The target is a BON domain-containing protein from Chloroflexota.

Target sequence: MFYQIKIEGHLSPLWEIEFEGLTITLEDSGETLLTGPVVDQAALHGLLKKIRDLGLPLVSAARLRPDQSEDSE

Starting antibody Fv, numbered sequentially along each chain: VH: EVQLVESGGGLVQPGGSLRLSCAASGFSINELYIHWVRQAPGKGLEWVAATLTRRDASTYADSVKGRFTISADTSKNTAYLQMNSLRAEDTAVYYCARESYPSRYALAYWGQGTLVTVSS VL: DIQMTQSPSSLSASVGDRVTITCRASQSIGLYLAWYQQKPGKAPKLLIYSVSFLQSGVPSRFSGSRSGTDFTLTISSLQPEDFATYYCQQSLNLFTFGQGTKVEIK

Here is the predicted structure of the unmutated complex.
């Protein structure tokens, strides 16, 4: 299953160590997308907890449909 | 209030060693990347290294890789830069810096620097 | 390795002038570009991050923009406190600074 998680702020690539298996993409709006596979619901909750523990403001979390593992408009 | 204070600079012979300290207050060095940036006299800024202590994750510029090592004492909230096999081109003011929020790559907090002189 | 080439190396200007400083990246760096101000004997001060976002407390006369791999810092009306050296920095791969632009009083 693929998720797209949006946080406020731009993360350097050095922060990928905290988000193994996810891709960091910067948006012009000043936000960061974390995109990639999340194996199950427990993994999703672990990721959201990590985001909270790191103090990263969550903007949204959305499950991508099959065949939507890349940019959607 | 976020503060960073460097210390441990001085005069050292080529091939020598020196350890710099970066004492932090107002945040935990365990939770954010700490950077080292240097500036040779009359020259520009050169990034040296970054570390995230909680993950034991360090990255170094090619010019210092293998000679410089970052460590930390979280009980003192202090990071260290161990500099070995020093060369004349390592002469510089050394700053420690912390990334900003919400964008975690820009260096918003800086110490006042400590001078290292490598001279025969 | 990503090289950042600043121009000009130095410039002379008067209070009230519009000042433009350019940084060129040797490859695409996206939004991973920041600008710093440094006065003699002091640590650098962050002005702009992510190309165009002003750091808290930075006056609105400072602005940043991008065209491809060319990045621009603009000071719309130079003030006495703006005479300093300015650096760009990329953070896509390592953290390379440009060589700096010194802004001097005319």
């Amino acid at each position: 299953m693929f998720y797209q998680i949006k946080i406020e702020g731009h993360l350097s690539p050095l922060w990928e160590i905290e988000f193994e298996g996810l891709t960091i993409t910067l948006e012009d709006s000043g936000e960061t997308l974390l995109t990639g596979p999340v194996v199950d619901q427990a993994a999703l909750h672990g990721l959201l907890k990590k985001i909270r523990d790191l103090g990263l403001p969550l903007v949204s979390a959305a499950r991508l449909r099959p065949d939507q593992s890349e940019d959607s408009e | 209030e976020v503060q960073l204070v460097e210390s441990g600079g001085g005069l050292v012979q080529p091939g020598g060693s020196l350890r710099l300290s970066c004492a932090a207050s107002g945040f935990s060095i365990n939770e954010l990347y700490i950077h080292w940036v240097r500036q040779a006299p009359g020259k520009g800024l050169e990034w040296v290294a970054a570390t995230l202590t909680r993950r034991d994750a360090s990255t170094y510029a090619d010019s210092v890789k293998g000679r410089f090592t970052i460590s930390a004492d979280t009980s003192k909230n202090t990071a260290y830069l161990q500099m070995n096999s020093l060369r004349a081109e390592d002469t510089a003011v050394y700053y420690c810096a912390r990334e900003s929020y919400p964008s975690r790559y820009a260096l918003a907090y800086w110490g006042q620097g400590t001078l290292v002189t490598v001279s025969s | 390795d990503i090289q950042m080439t600043q121009s000009p190396s130095s410039l002379s200007a008067s209070v009230g002038d519009r000042v433009t400083i350019t940084c060129r990246a040797s490859q695409s760096i996206g939004l991973y570009l920041a600008w710093y101000q440094q006065k003699p004997g002091k640590a650098p001060k962050l002005l702009i991050y992510s190309v165009s976002f002003l750091q808290s407390g930075v006056p609105s006369r400072f602005s940043g923009s991008r065209s491809g791999t060319d990045f621009t810092l603009t000071i719309s009306s130079l003030q006495p406190e703006d005479f300093a050296t300015y650096y760009c920095q990329q953070s896509l791969n390592l953290f390379t600074f440009g060589q700096g632009t010194k802004v001097e009083i005319k």

The structures and binding effects described here are a prediction model's presumably reasonable guesses, not measurements.

## Round 1: Heavy 105 and light 51

Predicted binding after heavy Y105T and light V51A: improved, tentatively. In CDR-H3, Tyr105 lies against target His10 and Ser12, while the smaller threonine keeps only Ser12. Light 51 makes no lasting contact in either form.

Heavy Tyr101 and Pro102 gain contacts with target Trp15 as heavy Tyr33 and Leu52 lose theirs. Removing the ring may let CDR-H3 settle differently, though neither replacement can be credited alone. Both carry forward into the current lead.

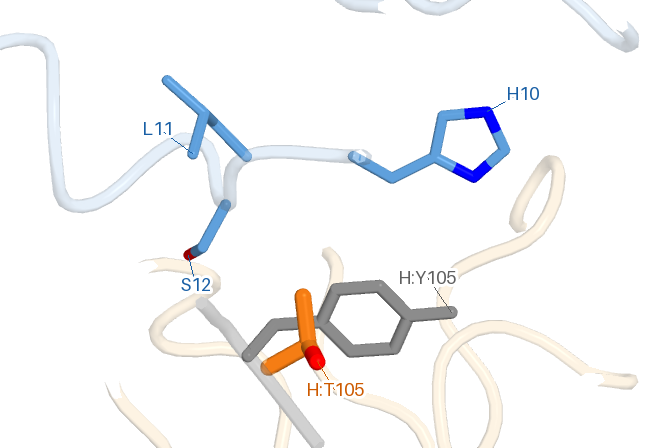
Heavy Y105T beside target His10, Leu11 and Ser12, with the old side chain gray, the new one orange and target residues blue. In every panel, a dashed line is a polar contact in that particular model; the description keeps to bonds found in a majority of the models.

## Round 2: Heavy 102 and 104

The heavy P102W and R104V replacements severely compromise predicted affinity. In CDR-H3, Trp102 spreads over target Gly55, Leu56 and Pro57 but lacks proline's backbone hydrogen bond to Trp15. Val104 contacts target His10 and Leu11, giving up arginine's contacts with Ser12, Leu14 and Trp15. Losing proline's rigidity while introducing a short, branched side chain may distort the loop.

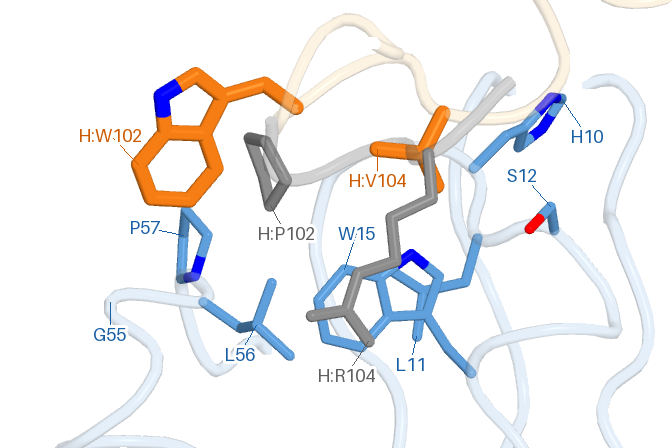
Heavy P102W and R104V with target His10 to Ser12, Trp15 and Gly55 to Pro57.

## Round 3: Heavy 33 and 57

The binder bearing heavy Y33R and A57E is predicted to fall far below the current lead. Tyr33, in CDR-H1, rests against target Leu14, and Ala57, in CDR-H2, grazes target Ile17. The variant cannot be placed reliably, so its contacts are unknown. Charged side chains plausibly make poor partners for these hydrophobic residues.

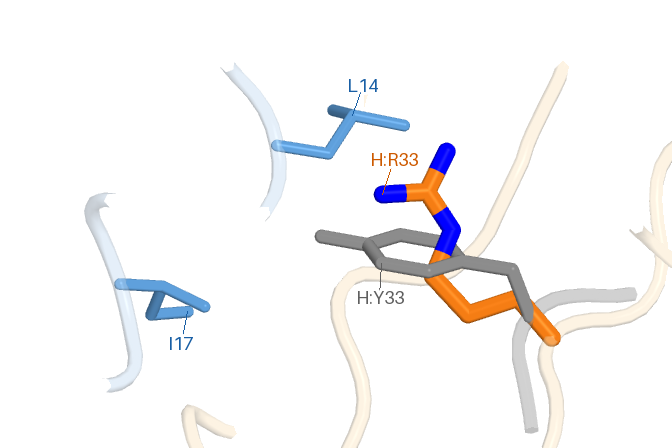
Heavy Y33R, laid onto the earlier design's pose, with target Leu14 and Ile17.

## Round 4: Light 31 and 53

I'd call light L31Q with F53W a heavy loser for predicted binding. Leu31, in CDR-L1, contacts target His10, while Phe53, in CDR-L2, brushes His10 and Gly30. No trustworthy arrangement emerges for the variant. Glutamine adds polarity and tryptophan adds bulk, and either might disturb this edge of the interface.

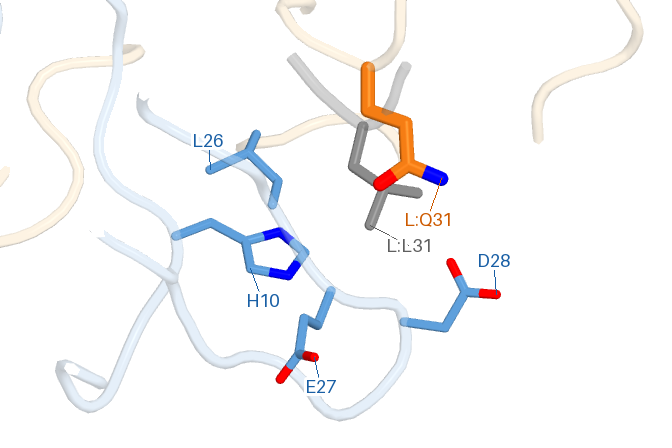
Light L31Q near target His10, Leu26, Glu27 and Asp28.

## Round 5: Heavy 99 and 104

Predicted binding after heavy E99D and R104L: about unchanged, tentatively. Asp99 hydrogen-bonds to target Trp15, where Glu99 has no steady contact in the current lead. Like arginine, Leu104 contacts target Trp15 and bonds to Ser12 through its backbone. It also trades Leu14 for Leu11 and pairs with the His10 backbone.

Meanwhile, heavy Tyr101 and Pro102 lose their Trp15 contacts. These changes may cancel, but a positive charge at 104 appears dispensable in this setting. The current lead stays.

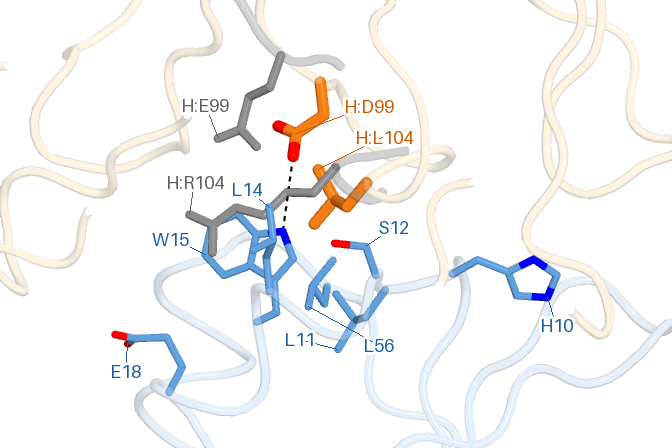
Heavy R104L and E99D with target His10 to Ser12, Leu14, Trp15, Glu18 and Leu56.

## Round 6: Heavy 52 and 55

The heavy L52V and R55Q replacements sharply reduce predicted affinity. In CDR-H2, Leu52 only skims target Glu18, but Arg55 forms a salt bridge with it and hydrogen-bonds to the target's Ile17 backbone. The variant's position is too uncertain to read. Neutral glutamine would relieve repulsion from nearby target Lys50 but forfeit the salt bridge, which may matter more.

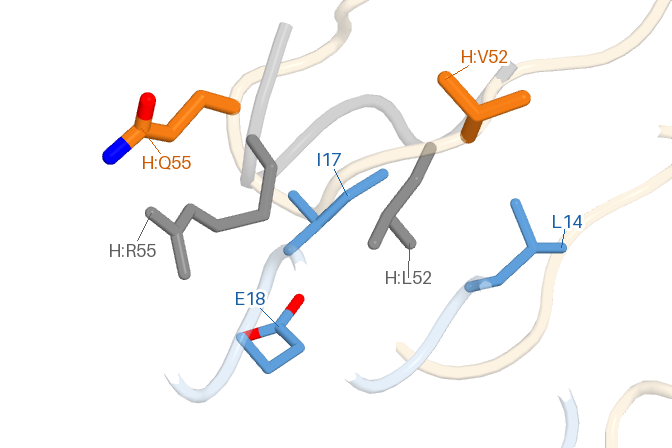
Heavy R55Q and L52V near target Leu14, Ile17 and Glu18.

## Round 7: Heavy 103 and light 50

The binder bearing heavy S103I and light S50N greatly underperforms the current lead in the predictions. Heavy Ser103 pairs backbone to backbone with target Ser12, and light Ser50 sits against target His10. The model finds no dependable placement for the variant. Both replacements enlarge a serine, suggesting limited room beside this target loop.

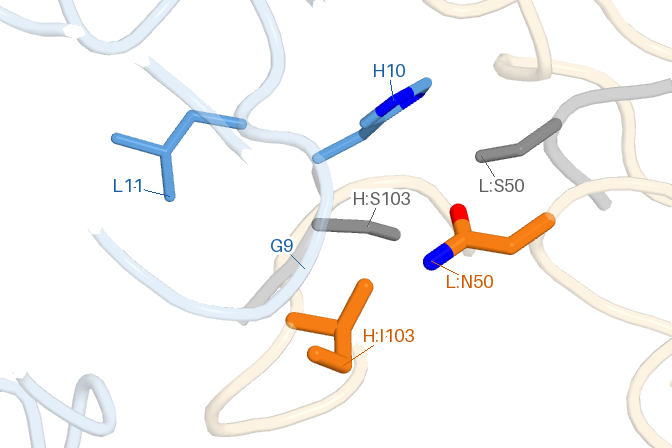
Heavy S103I and light S50N near target Gly9, His10 and Leu11.

## Round 8: Heavy 33 and 56

I'd call heavy Y33F with D56G a big winner for predicted binding. Tyr33 contacts target Leu14, whereas Phe33 reaches Trp15 as well. Position 56 has no steady contact before or after, but its CDR-H2 neighbours gain some: heavy Leu52 meets target Trp15 and Glu18, and heavy Arg54 meets target Leu54.

Dropping the hydroxyl may suit the hydrophobic patch, while glycine may relax the loop and removes a negative charge facing an acidic target. Their shares cannot be separated. Both replacements join the current lead.

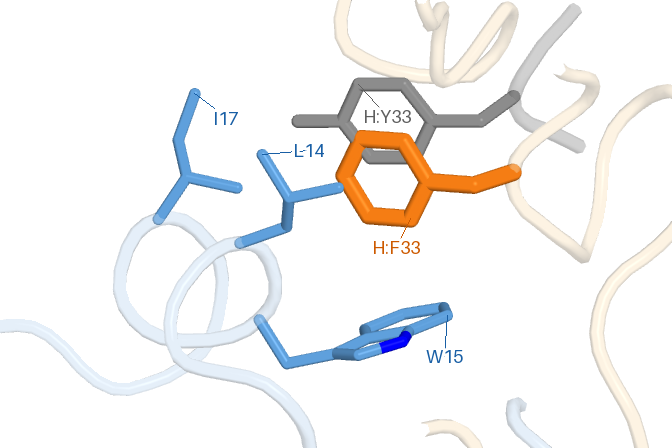
Heavy Y33F with target Leu14, Trp15 and Ile17.

## Round 9: Heavy 104 and light 31

Predicted binding after heavy R104K and light L31I: reduced, tentatively. Arg104 now pairs with the target's His10 and Ser12 backbone, lies along Leu11, Trp15 and Leu56, and hydrogen-bonds to the Leu54 backbone. Lysine keeps most of this but loses the Leu54 bond and some bonding to Ser12. Light Ile31 contacts target Leu26, as leucine does.

Keeping the charge is not enough here. Since leucine at 104 is tolerated in round 5, side-chain fit may matter more, although light L31I could also contribute.

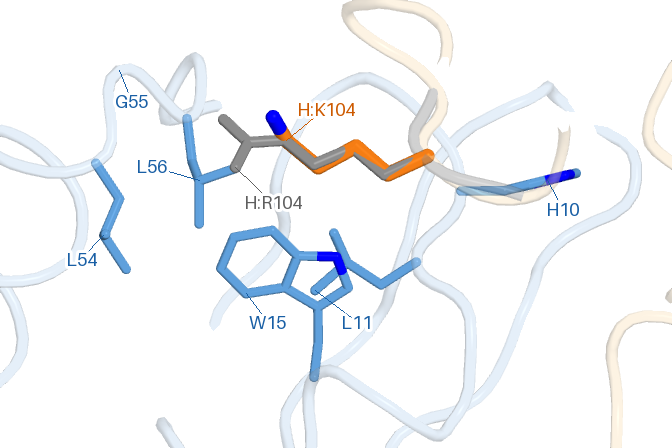
Heavy R104K with target His10, Leu11, Trp15 and Leu54 to Leu56.

## Round 10: Heavy 101 and 103

The heavy Y101T and S103N replacements badly compromise predicted affinity. Tyr101 rests on target Gly55 and hydrogen-bonds to its backbone, while threonine hardly reaches it. Ser103 fits against target Gly9 and His10, and asparagine extends these contacts to Glu8 and Leu56. However, heavy Leu52 and Arg55 lose close contact with target Glu18. New contacts in one loop may come at another's expense.

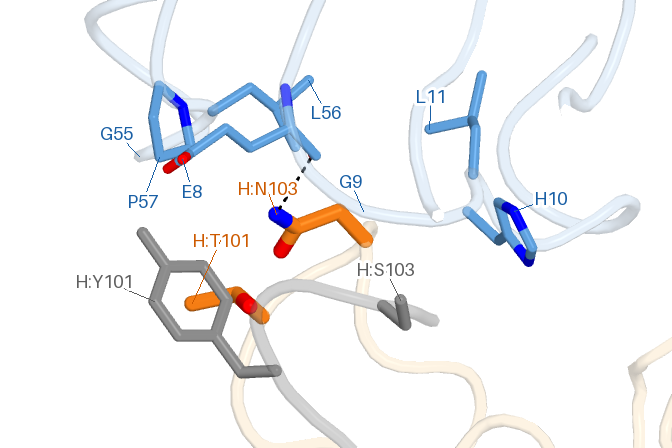
Heavy S103N and Y101T with target Glu8 to Leu11 and Gly55 to Pro57.

## Round 11: Heavy 34 and 99

The binder bearing heavy I34T and E99D is predicted to underperform the current lead. Glu99 now both hydrogen-bonds to target Trp15 and lies against it, while the shorter aspartate keeps only the bond. Heavy Tyr101 also loses its bond to target Gly55. Position 34 makes no steady contact either way, so any effect there is probably indirect. E99D is also part of the neutral pair in round 5, so its cost may depend on context.

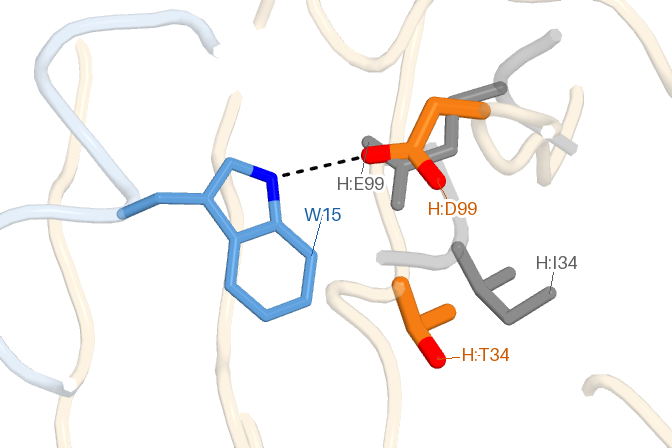
Heavy E99D and I34T with target Trp15.

## Round 12: Heavy 102 and 105

I'd call heavy P102S with T105A a loser for predicted binding. Ser102 exchanges proline's contacts with target Glu8 and Pro57 for a backbone bond to His10. Thr105 now spans target His10, Leu11 and Ser12, but alanine reaches only Ser12. Heavy Tyr101 and Ser103 also lose hydrogen bonds to the target. The loop may need both proline's constraint and some bulk at 105.

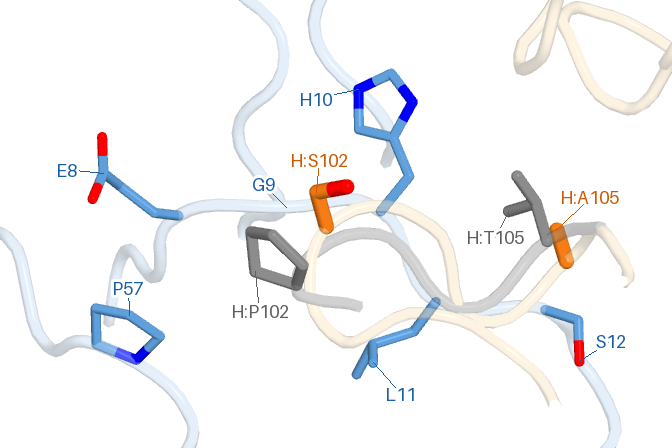
Heavy T105A and P102S with target Glu8 to Ser12 and Pro57.

## Round 13: Heavy 33 and 59

Predicted binding after heavy F33I and T59Y: greatly reduced, tentatively. Phe33 covers target Leu14 and Trp15, whereas isoleucine only glances off Leu14. In CDR-H2, Tyr59 contacts that leucine more fully than threonine does, without rescuing the design. Taken with rounds 3 and 8, this suggests that position 33 needs an aromatic ring, beyond simple hydrophobicity.

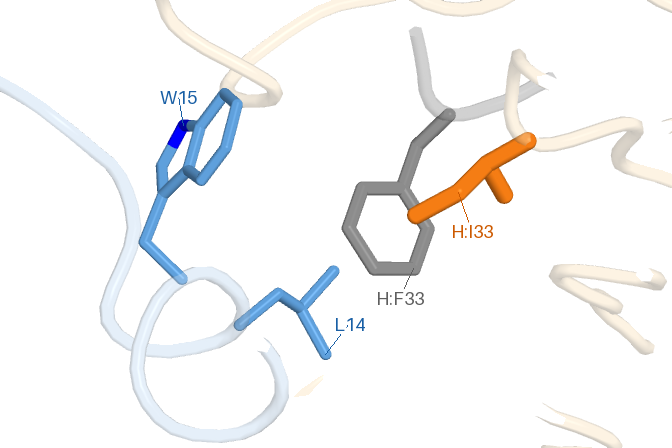
Heavy F33I with target Leu14 and Trp15.

## Round 14: Light 31 and 32

The light L31G and Y32A replacements cause a steep drop in predicted affinity. Leu31 contacts target Leu26, while Tyr32 lies across target Ser12, Pro13 and Leu26 and hydrogen-bonds to the Leu11 backbone. Neither small replacement holds any contact. Light Ser50 and Phe53 also lose close contact with target His10, so CDR-L1 may help seat the whole light chain.

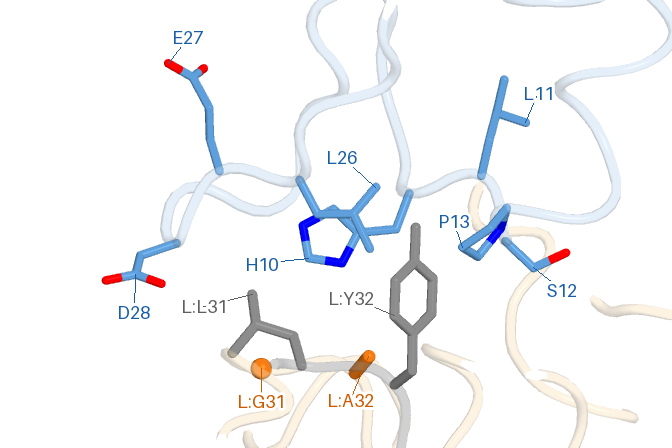
Light Y32A and L31G with target His10 to Pro13 and Leu26 to Asp28.

## Round 15: Light 50 and 53

The binder bearing light S50N and F53I trails the current lead by a wide predicted margin. Asn50 preserves serine's hydrogen bond and contact with target His10. Ile53, however, loses phenylalanine's contacts with target His10, Ser29 and Gly30, and light Leu31 slips off target Leu26. The missing ring is the visible explanation, although S50N also appears in round 7's poor result.

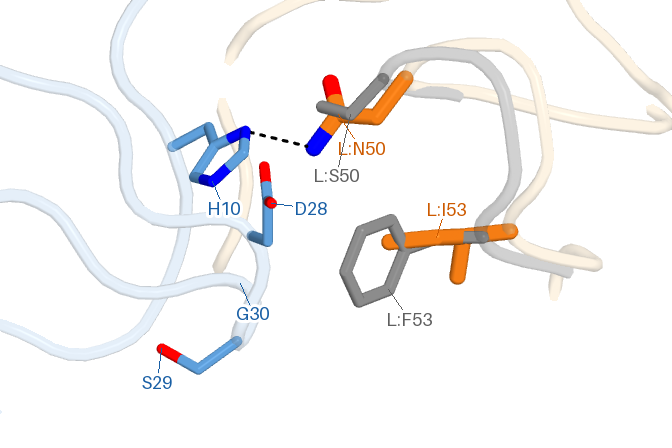
Light F53I and S50N with target His10, Asp28, Ser29 and Gly30.

## Round 16: Heavy 54 and 101

I'd call heavy R54I with Y101D a major loser for predicted binding. Arg54 forms a salt bridge with target Glu18 and touches target Leu54, while Tyr101 bonds to the target's Gly55 backbone. Neither replacement keeps a steady contact. Isoleucine cannot form a salt bridge, and aspartate, like threonine in round 10, probably lacks the reach to stand in for tyrosine.

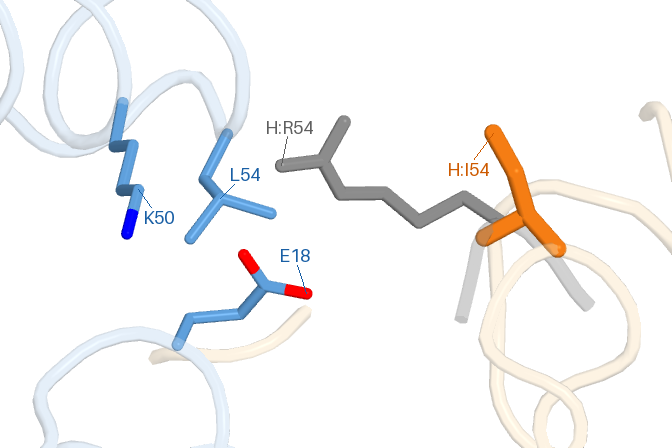
Heavy R54I with target Glu18, Lys50 and Leu54.

## What the target wants

The best design comes from round 8. It carries heavy Y33F, D56G and Y105T with light V51A, and is predicted to bind far better than the start, with a confidently modelled interface.

Final sequence: VH: EVQLVESGGGLVQPGGSLRLSCAASGFSINELFIHWVRQAPGKGLEWVAATLTRRGASTYADSVKGRFTISADTSKNTAYLQMNSLRAEDTAVYYCARESYPSRTALAYWGQGTLVTVSS VL: DIQMTQSPSSLSASVGDRVTITCRASQSIGLYLAWYQQKPGKAPKLLIYSASFLQSGVPSRFSGSRSGTDFTLTISSLQPEDFATYYCQQSLNLFTFGQGTKVEIK

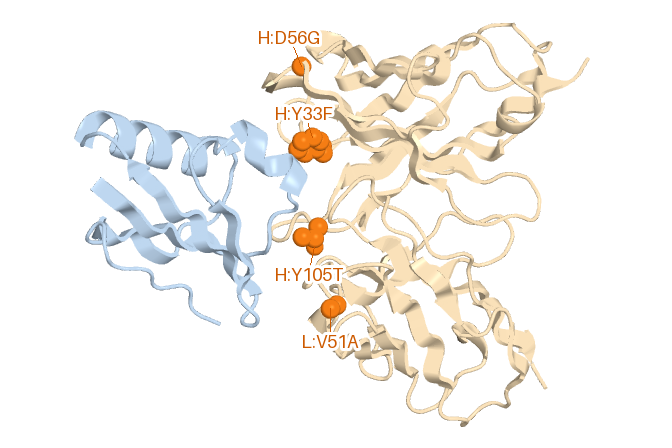
The final complex, with the target pale blue, the binder pale orange and side chains that differ from the start as orange spheres.

Because replacements are tested in pairs, preferences at single positions remain inferences. The predictions favor an aromatic ring, preferably phenylalanine, at heavy 33 against target Leu14 and Trp15, with heavy Leu52 and Glu99 also meeting Trp15. Target Glu18 is best served by arginines at heavy 54 and 55, followed by glycine at 56.

CDR-H3 carries the centre of the interface, with backbone hydrogen bonds to target His10 and Ser12. Here the predictions favor a long-reaching tyrosine at heavy 101, rigid proline at 102, small serine at 103, arginine or perhaps leucine at 104, and compact threonine at 105. On the light chain, they favor Leu31 and Tyr32 against target Leu26, with Ser50 and Phe53 beside target His10.

They disfavor putting charges against target Leu14 and Ile17, removing the salt bridges to Glu18, enlarging the serines beside His10, and trading the rings at heavy 33 and 101 or light 32 and 53 for smaller side chains.